# Designing a minibinder against a DUF5655 domain protein

The binder covers a patch of β-strands and neighbouring loops on a DUF5655 domain-containing protein from Micrococcales, with a target helix at one edge. This surface mixes aromatic and small hydrophobic side chains with polar and charged ones.

Target sequence: MSDDVEPWTVERHLAAASAPSAALYERLDAVLRSFGPVRVSVSKTAVTFKGTRRGFAGARPKGDGLVGYLDLMRRLPEDPRIRSAVPYQRNLVVHQFRLLEDADLDDQFVAWLREGYDVGCGAHLQA

Starting binder, 63 residues: MKKFTKEQIKKMYENKDELLKSPYGRELWETLEYHIKNGITSKVAIDKTLEEFEDYIEELKNQ

Here is the predicted structure of the unmutated complex.
Amino acid sequence: MSDDVEPWTVERHLAAASAPSAALYERLDAVLRSFGPVRVSVSKTAVTFKGTRRGFAGARPKGDGLVGYLDLMRRLPEDPRIRSAVPYQRNLVVHQFRLLEDADLDDQFVAWLREGYDVGCGAHLQA
Amino acid sequence: MKKFTKEQIKKMYENKDELLKSPYGRELWETLEYHIKNGITSKVAIDKTLEEFEDYIEELKNQ
Repeated sequence: MSDDVEPWTVERHLAAASAPSAALYERLDAVLRSFGPVRVSVSKTAVTFKGTRRGFAGARPKGDGLVGYLDLMRRLPEDPRIRSAVPYQRNLVVHQFRLLEDADLDDQFVAWLREGYDVGCGAHLQA
Repeated sequence: MKKFTKEQIKKMYENKDELLKSPYGRELWETLEYHIKNGITSKVAIDKTLEEFEDYIEELKNQ
């Protein structure tokens, strides 16, 4: 069994990205993997990150930064990195995010990523 | 504003029984159904849900 029917890869996304954007992607990926097991699937539009139960986040390079989404059990407070927050499922809100520079991926954003990872592992089902 | 097309909804229902065979597929079906029943028109939510559906269906082909 091969992935020859999937034309997009993380490497393909990063090859088209600026050096700062690629570095930020790799930093985000490392943060997510530090929480526990992560699988990815890759499309033309994004890399989707999956926990043990479901997808919870997506990202792709854009400019010198990243754009993506994050599934949380709550609406985040106003923050310039969060471009939208809309209902997605009974207990979930999907947020679009934009990181413009390395400093935007700070301890607060890491905490939000951890909340998303917990959703990826089924936390919303235990509420 | 965005909505699922008639063709997309048809494909979702054609795959419903297969989705319901696994916990992952059941949760995905619940999300699809939630969007349809609640009239979700957010482009973000619709695009994300379509991508997850197509990704999972492709994954099932590789079993």

The binder meets the target through helices 2 and 3 and the loop between them. All structures and binding outcomes here come from computer models, not from measurement. Each candidate is made from, and compared with, the best design so far, called the reference. Edits always refer to binder residues.

## 1. Y24V, E30K, K48Y and D55Q

With these edits, the modelled complex seems more loosely bound than the reference, here the starting design. No reliable placement emerges, so the new contacts are unknown. In the reference, the binder's Tyr24 lies against target Arg53 and Arg54, while Glu30 has no steady partner. Binder Lys48 and Asp55 form salt bridges with target Asp71 and Lys50, respectively. Losing those pairs may matter, but no edit is isolated.

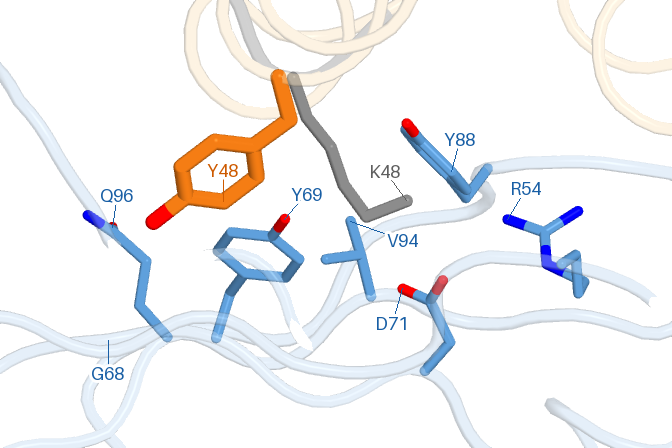
K48Y near target Tyr69, Asp71 and Tyr88, with the old side chain in gray, the new one in orange and target residues in blue. The close-ups each come from a single predicted structure, whose polar contacts are dashed; the description keeps to bonds found in a majority of the models.

## 2. E27K

With E27K, the binder is predicted to rank far below the reference, and its position becomes uncertain. The original Glu27, on helix 2, forms a salt bridge with target Arg54 and a hydrogen bond to target His124. Lysine brings positive charge to an already positive patch, probably replacing attraction with repulsion.

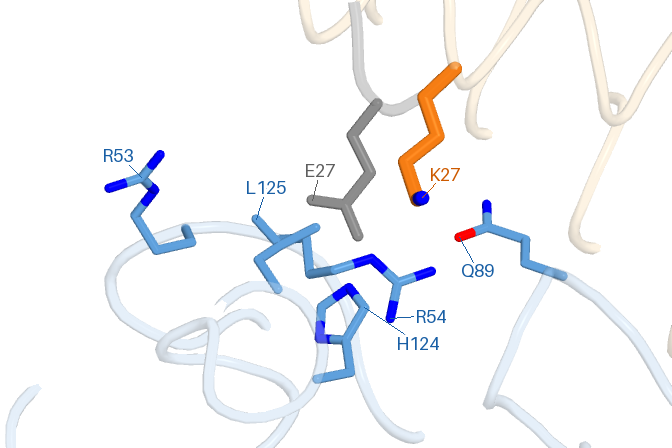
E27K with target Arg53, Arg54 and His124.

## 3. Y24I, A45R, E52R and E58I

With these edits, binding is expected to decrease, and the model cannot place the binder reliably. In the reference, helix 3 meets target Tyr88 through Ala45 and a hydrogen bond from Glu52, while Glu58 has no steady contact. Arginine may be too bulky at 45, though the loss of the binder's Tyr24 ring could also contribute.

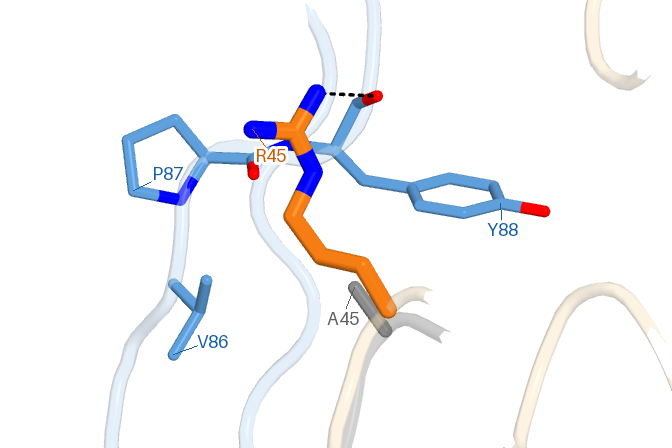
A45R with target Val86, Pro87 and Tyr88.

## 4. P23T and E52D

With P23T and E52D, the predicted complex seems more loosely bound. The binder's Thr23 touches target Arg53 as proline does. Its Asp52 keeps the hydrogen bond to target Tyr88 and no longer sits close to the like charge of target Asp71. Elsewhere, binder Tyr34 loses contact with target Arg90, but these shifts do not clearly explain the result.

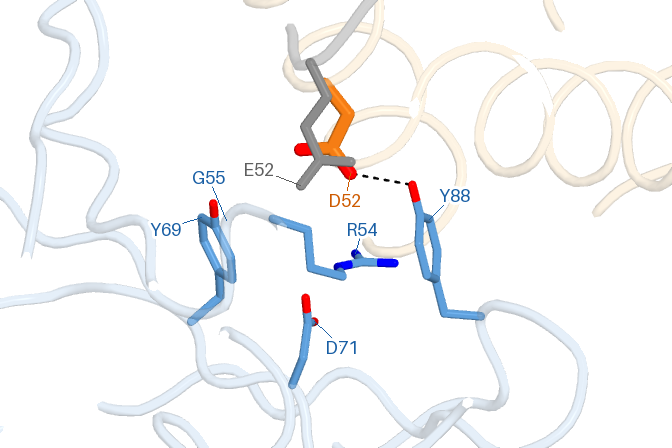
E52D with target Arg54, Asp71 and Tyr88.

## 5. Y24L, E30Y, Y34I and E59R

With this set, the binder is predicted to rank below the reference, and no dependable binding mode appears. The edits remove both the Tyr24 ring and the Tyr34 ring, which rests on target Tyr88, Gln89 and Arg90. They also reverse the charge of binder Glu59, a salt-bridge partner of target Lys50. Any of these could be responsible.

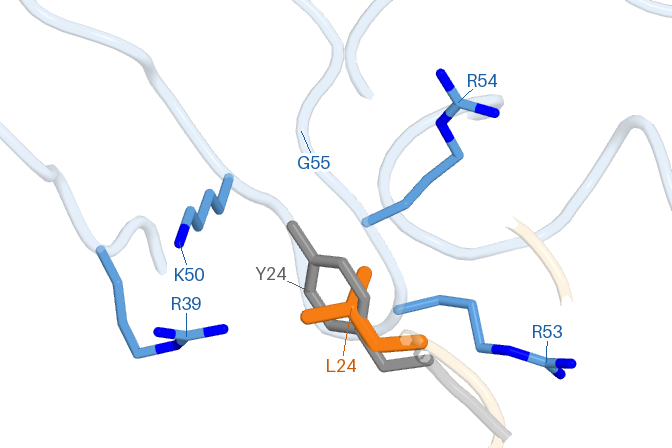
Y24L, overlaid on the reference's pose, with target Lys50, Arg53 and Arg54.

## 6. E27V

With E27V, binding is expected to decrease, and the binder's placement is again uncertain. Valine's side chain can neither pair with target Arg54 nor hydrogen-bond to target His124. Since a neutral residue also does worse, the glutamate seems to supply useful attraction of its own.

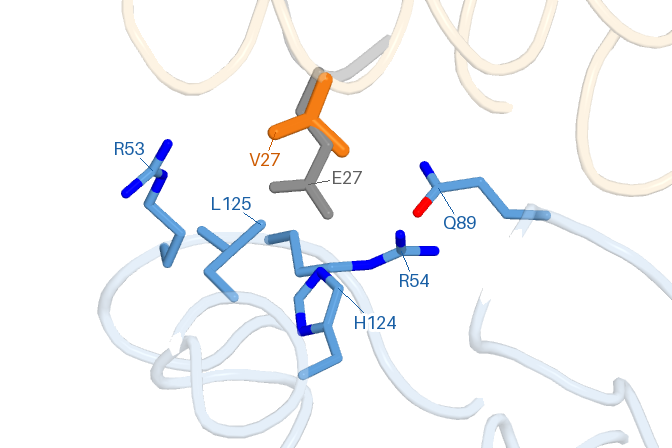
E27V, overlaid on the reference's pose, with target Arg53, Arg54 and His124.

## 7. E27Q and E52Q

With E27Q and E52Q, the modelled complex seems far more loosely bound and has no well-defined arrangement. Glutamine keeps glutamate's size and can still hydrogen-bond, but it cannot form the salt bridge with target Arg54. That fits a need for negative charge at binder position 27, although E52Q, beside target Tyr88, may share the blame.

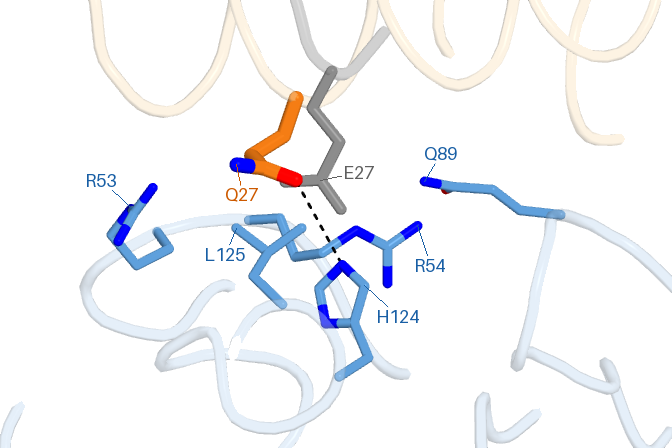
E27Q with target Arg53, Arg54 and His124.

## 8. Y34F and H35Q

With Y34F and H35Q, the binder is predicted to rank far above the reference. On helix 2, Phe34 keeps tyrosine's contacts with target Tyr88, Gln89 and Arg90, so the hydroxyl appears dispensable. Binder Gln35, like histidine, touches target Tyr88 and hydrogen-bonds to its backbone. A flexible amide might make that bond more comfortably, but the unchanged contacts neither explain the gain nor single out an edit. Both edits are carried forward in the new reference.

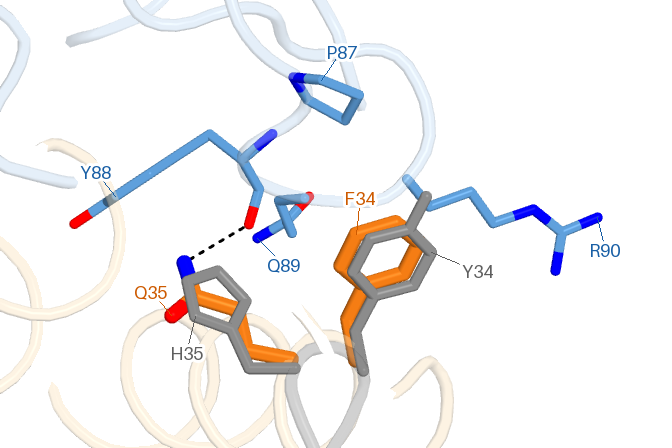
Y34F and H35Q with target Tyr88, Gln89 and Arg90.

## 9. K48E

With K48E, binding is expected to decrease. On helix 3, Lys48 lies along target Tyr69, Tyr88 and Val94 and pairs with Asp71, despite the nearby positive charge of target Arg54. Glutamate keeps the tyrosine contacts but loses Val94 and puts a negative charge beside Asp71, which probably accounts for the decline.

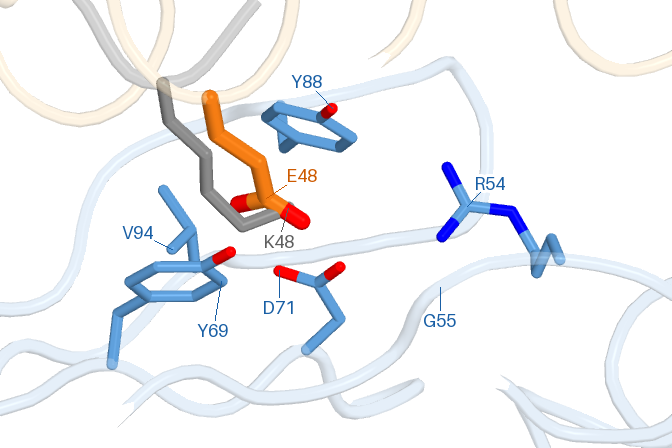
K48E with target Tyr69, Asp71, Tyr88 and Val94.

## 10. P23W, Y24E, F34H and S42L

With these edits, the predicted complex seems far more loosely bound, with no trustworthy placement. In the reference, binder Pro23 and Tyr24 meet the target's basic patch, Phe34 covers the stretch around target Tyr88, and the loop residue Ser42 touches target Val86. Added bulk at 23 and 42, or added polarity at 24 and 34, could each disturb the fit.

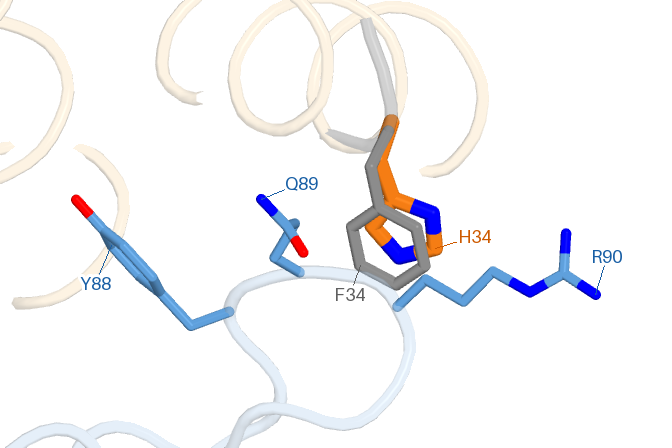
F34H, overlaid on the reference's pose, with target Tyr88, Gln89 and Arg90.

## 11. V44N and D55E

With V44N and D55E, the binder is predicted to rank below the reference. Its Asn44 touches target Gln96 as valine does. The longer Glu55 keeps the hydrogen bond to target Ser41 but loses the salt bridge with Lys50. That loss is a plausible cause, and new contacts from binder Ile40 to target Val86 and Tyr88 apparently do not compensate.

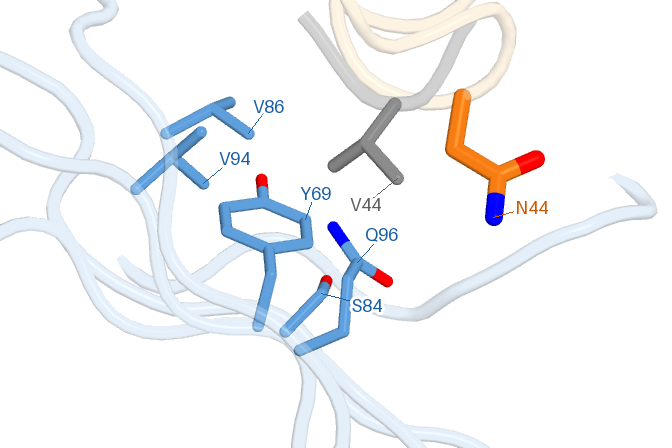
V44N with target Val86, Val94 and Gln96.

## 12. E51F and L60I

With E51F and L60I, binding is expected to increase. On helix 3, Phe51 gives up glutamate's hydrogen bonds to target Ser43 and Thr45 and lies across target Ser41 and Ser43. Small side chains on a strand can leave room for a ring to bury surface. Binder position 60 has no steady contact before or after, so E51F is the likelier contributor, though it is not isolated. Both edits join the reference.

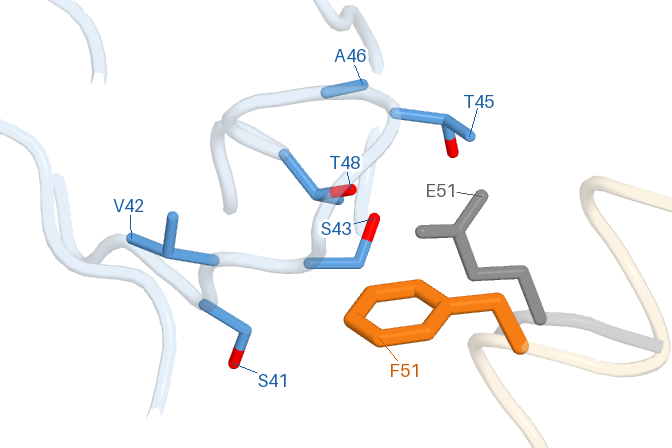
E51F with target Ser41, Ser43, Thr45 and Thr48.

## 13. Q35F and V44I

With Q35F and V44I, the modelled complex seems far more loosely bound. Binder Phe35 touches target Tyr88, but its ring cannot make the hydrogen bond to that backbone. Binder Ile44 keeps target Gln96 and loses Val94, and binder Glu27 loses a hydrogen bond to target Gln89. Extra hydrophobic bulk seems a poor exchange for these interactions.

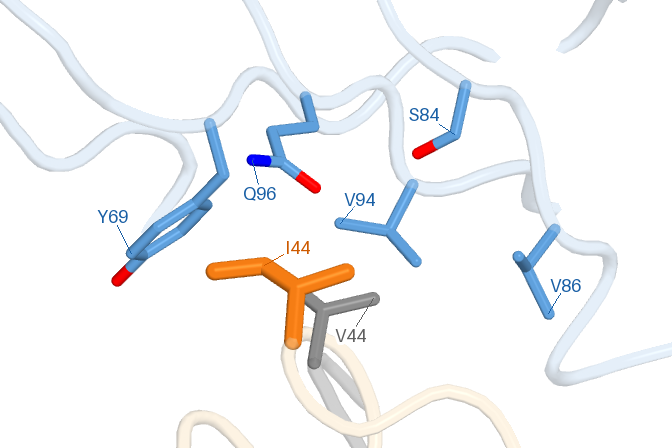
V44I with target Val86, Val94 and Gln96.

## 14. K11R

With K11R, the binder is predicted to rank above the reference. Neither side chain at this helix 1 position contacts the target steadily. Elsewhere, binder Tyr24 leaves target Lys50 and hydrogen-bonds to the backbone of Gly55, while binder Thr31 gains a hydrogen bond to target Arg54. Any benefit is presumably indirect, perhaps through a shift in the binder's helices. K11R joins the reference.

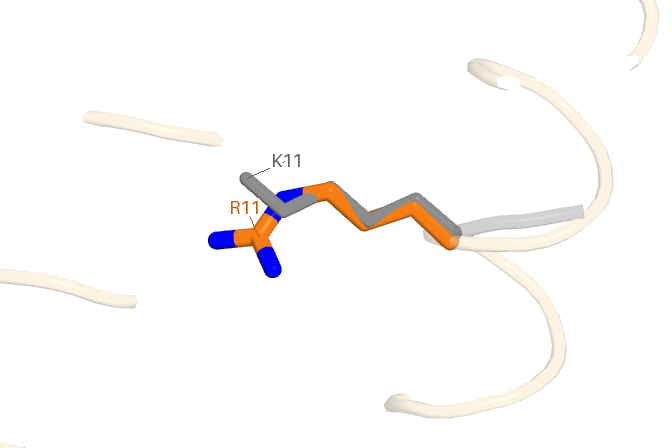
K11R, with no target residue near enough to be drawn.

## 15. Q8E, E14D, T49L and E52N

With these edits, binding is expected to increase. Binder positions 8 and 14, on helix 1, remain without steady contacts. On helix 3, Leu49 trades threonine's hydrogen bond to target Tyr88 for nonpolar contact with it. Asn52 hydrogen-bonds to that tyrosine, which Glu52 only grazes in the reference.

Binder Glu27 also gains a salt bridge with target Arg53, while some helix 2 contacts with target Arg53, Arg54 and Gly55 loosen. A better fit around Tyr88 may explain the gain, but no single edit can be credited. All are carried forward in the new reference.

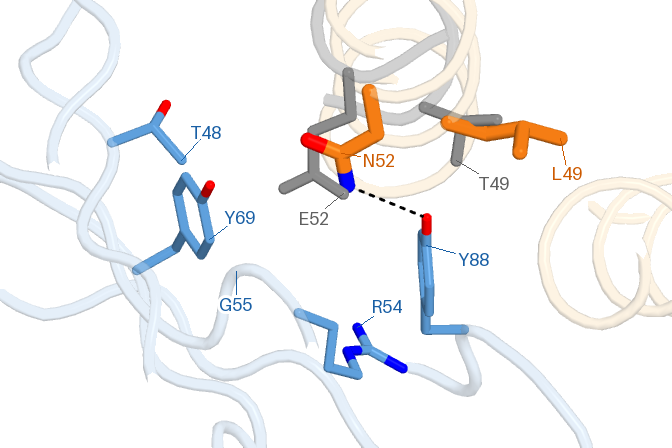
E52N and T49L with target Arg54, Tyr69 and Tyr88.

## 16. S42R and K48Q

With S42R and K48Q, the predicted complex seems far more loosely bound. In the binder's loop, Arg42 loses serine's contact with target Val86. Binder Gln48 still touches target Tyr69 and Tyr88 but loses Val94 and the salt bridge with Asp71. As with K48E, this suggests that lysine's reach and charge matter, although S42R may add to the loss.

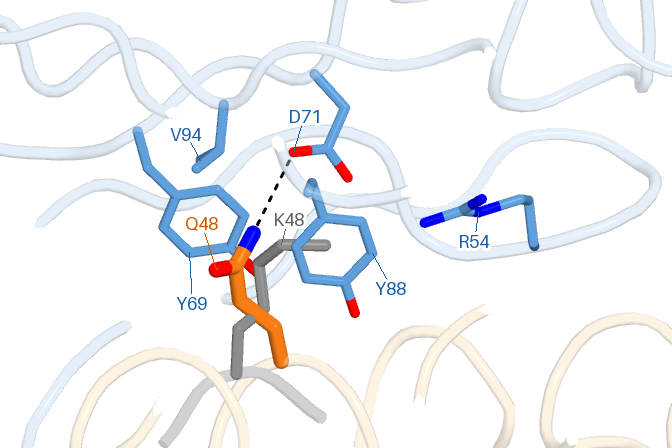
K48Q with target Tyr69, Asp71, Tyr88 and Val94.

## 17. W29Y and Q35M

With W29Y and Q35M, the binder is predicted to rank far below the reference. Its Met35 rests against target Tyr88 without glutamine's hydrogen bond to the backbone, echoing Q35F. Binder Asn52 also loses its hydrogen bond to that tyrosine, while Lys48 gains one. Position 29 has no steady target contact, but replacing tryptophan could affect the binder's own fold.

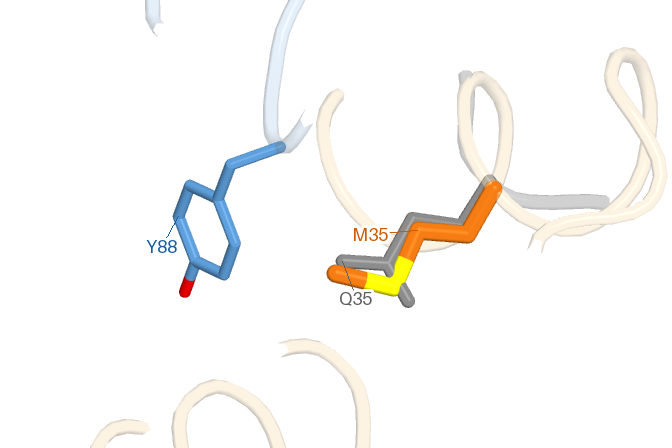
Q35M with target Tyr88.

## 18. Q35I and N52R

With Q35I and N52R, binding is expected to decrease sharply. Binder Ile35 loses the backbone hydrogen bond and only brushes target Tyr88. Binder Arg52 still hydrogen-bonds to Tyr88 but brings positive charge close to target Arg54. Binder Pro23 and Glu27 also lose their polar links to target Arg53. Repulsion and the missing bond at 35 may both contribute.

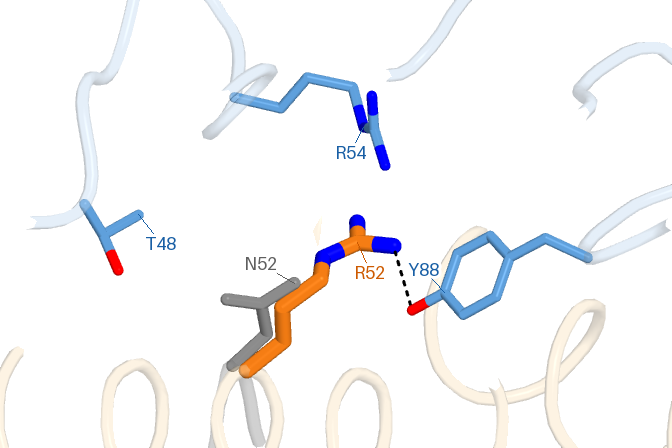
N52R with target Thr48, Arg54 and Tyr88.

## 19. T31A and F34L

With T31A and F34L, the modelled complex seems far more loosely bound. Binder Ala31 still touches target Gln89, but loses threonine's hydrogen bond to it and the contact with Tyr88. Binder Leu34 makes no steady contact where phenylalanine spans target Pro87 to Arg90. Further away, binder Phe51 leaves target Ser41 and Ser43. The smaller side chains probably leave the target loop poorly covered.

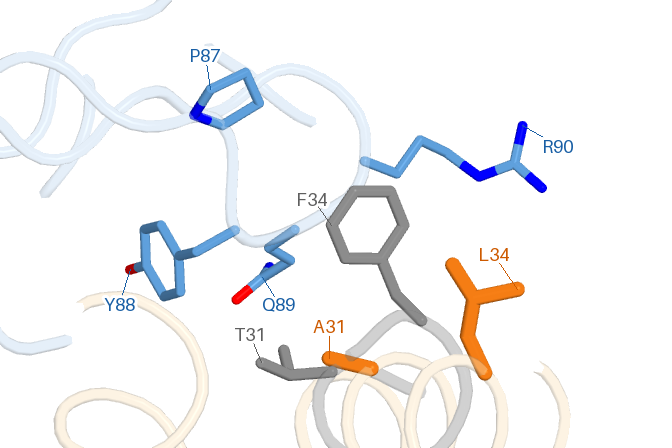
F34L and T31A with target Pro87, Tyr88, Gln89 and Arg90.

## The resulting design

Candidate 15 is the best overall, carrying Q8E, K11R, E14D, Y34F, H35Q, T49L, E51F, E52N and L60I. It is predicted to bind far better than the starting design, and its interface is modelled with confidence.

Final binder: MKKFTKEEIKRMYDNKDELLKSPYGRELWETLEFQIKNGITSKVAIDKLLFNFEDYIEEIKNQ

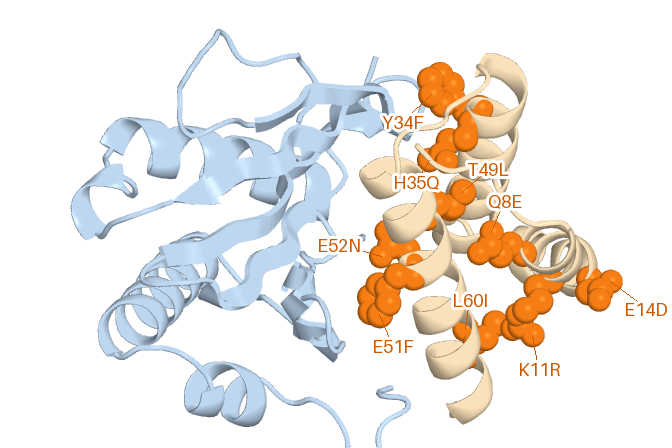
The whole final complex, with the target in pale blue, the binder in pale orange and side chains that differ from the start as orange spheres.

## What this target wants from a binder

The predictions favor surrounding target Tyr88 and its neighbours with both nonpolar contacts and hydrogen bonds. On the binder, that means phenylalanine at 34, threonine at 31 and a side chain at 35, preferably glutamine, that can bond to the target backbone. Small Ala45, Leu49 and Asn52 complete the enclosure. Most of these preferences are inferred from combined edits.

Single edits give the clearest support to two charges: binder Glu27 facing target Arg53, Arg54 and His124, and binder Lys48 reaching target Asp71. The models also favor keeping binder Tyr24 against the arginines, compact Ser42 and Val44 near the target's valines, Phe51 over its serines and Asp55 paired with its Lys50.

The predictions argue against neutralizing or reversing the charges at binder positions 27 and 48, placing positive residues near target Arg54, putting hydrophobic side chains at 35, and removing the rings at 24 and 34.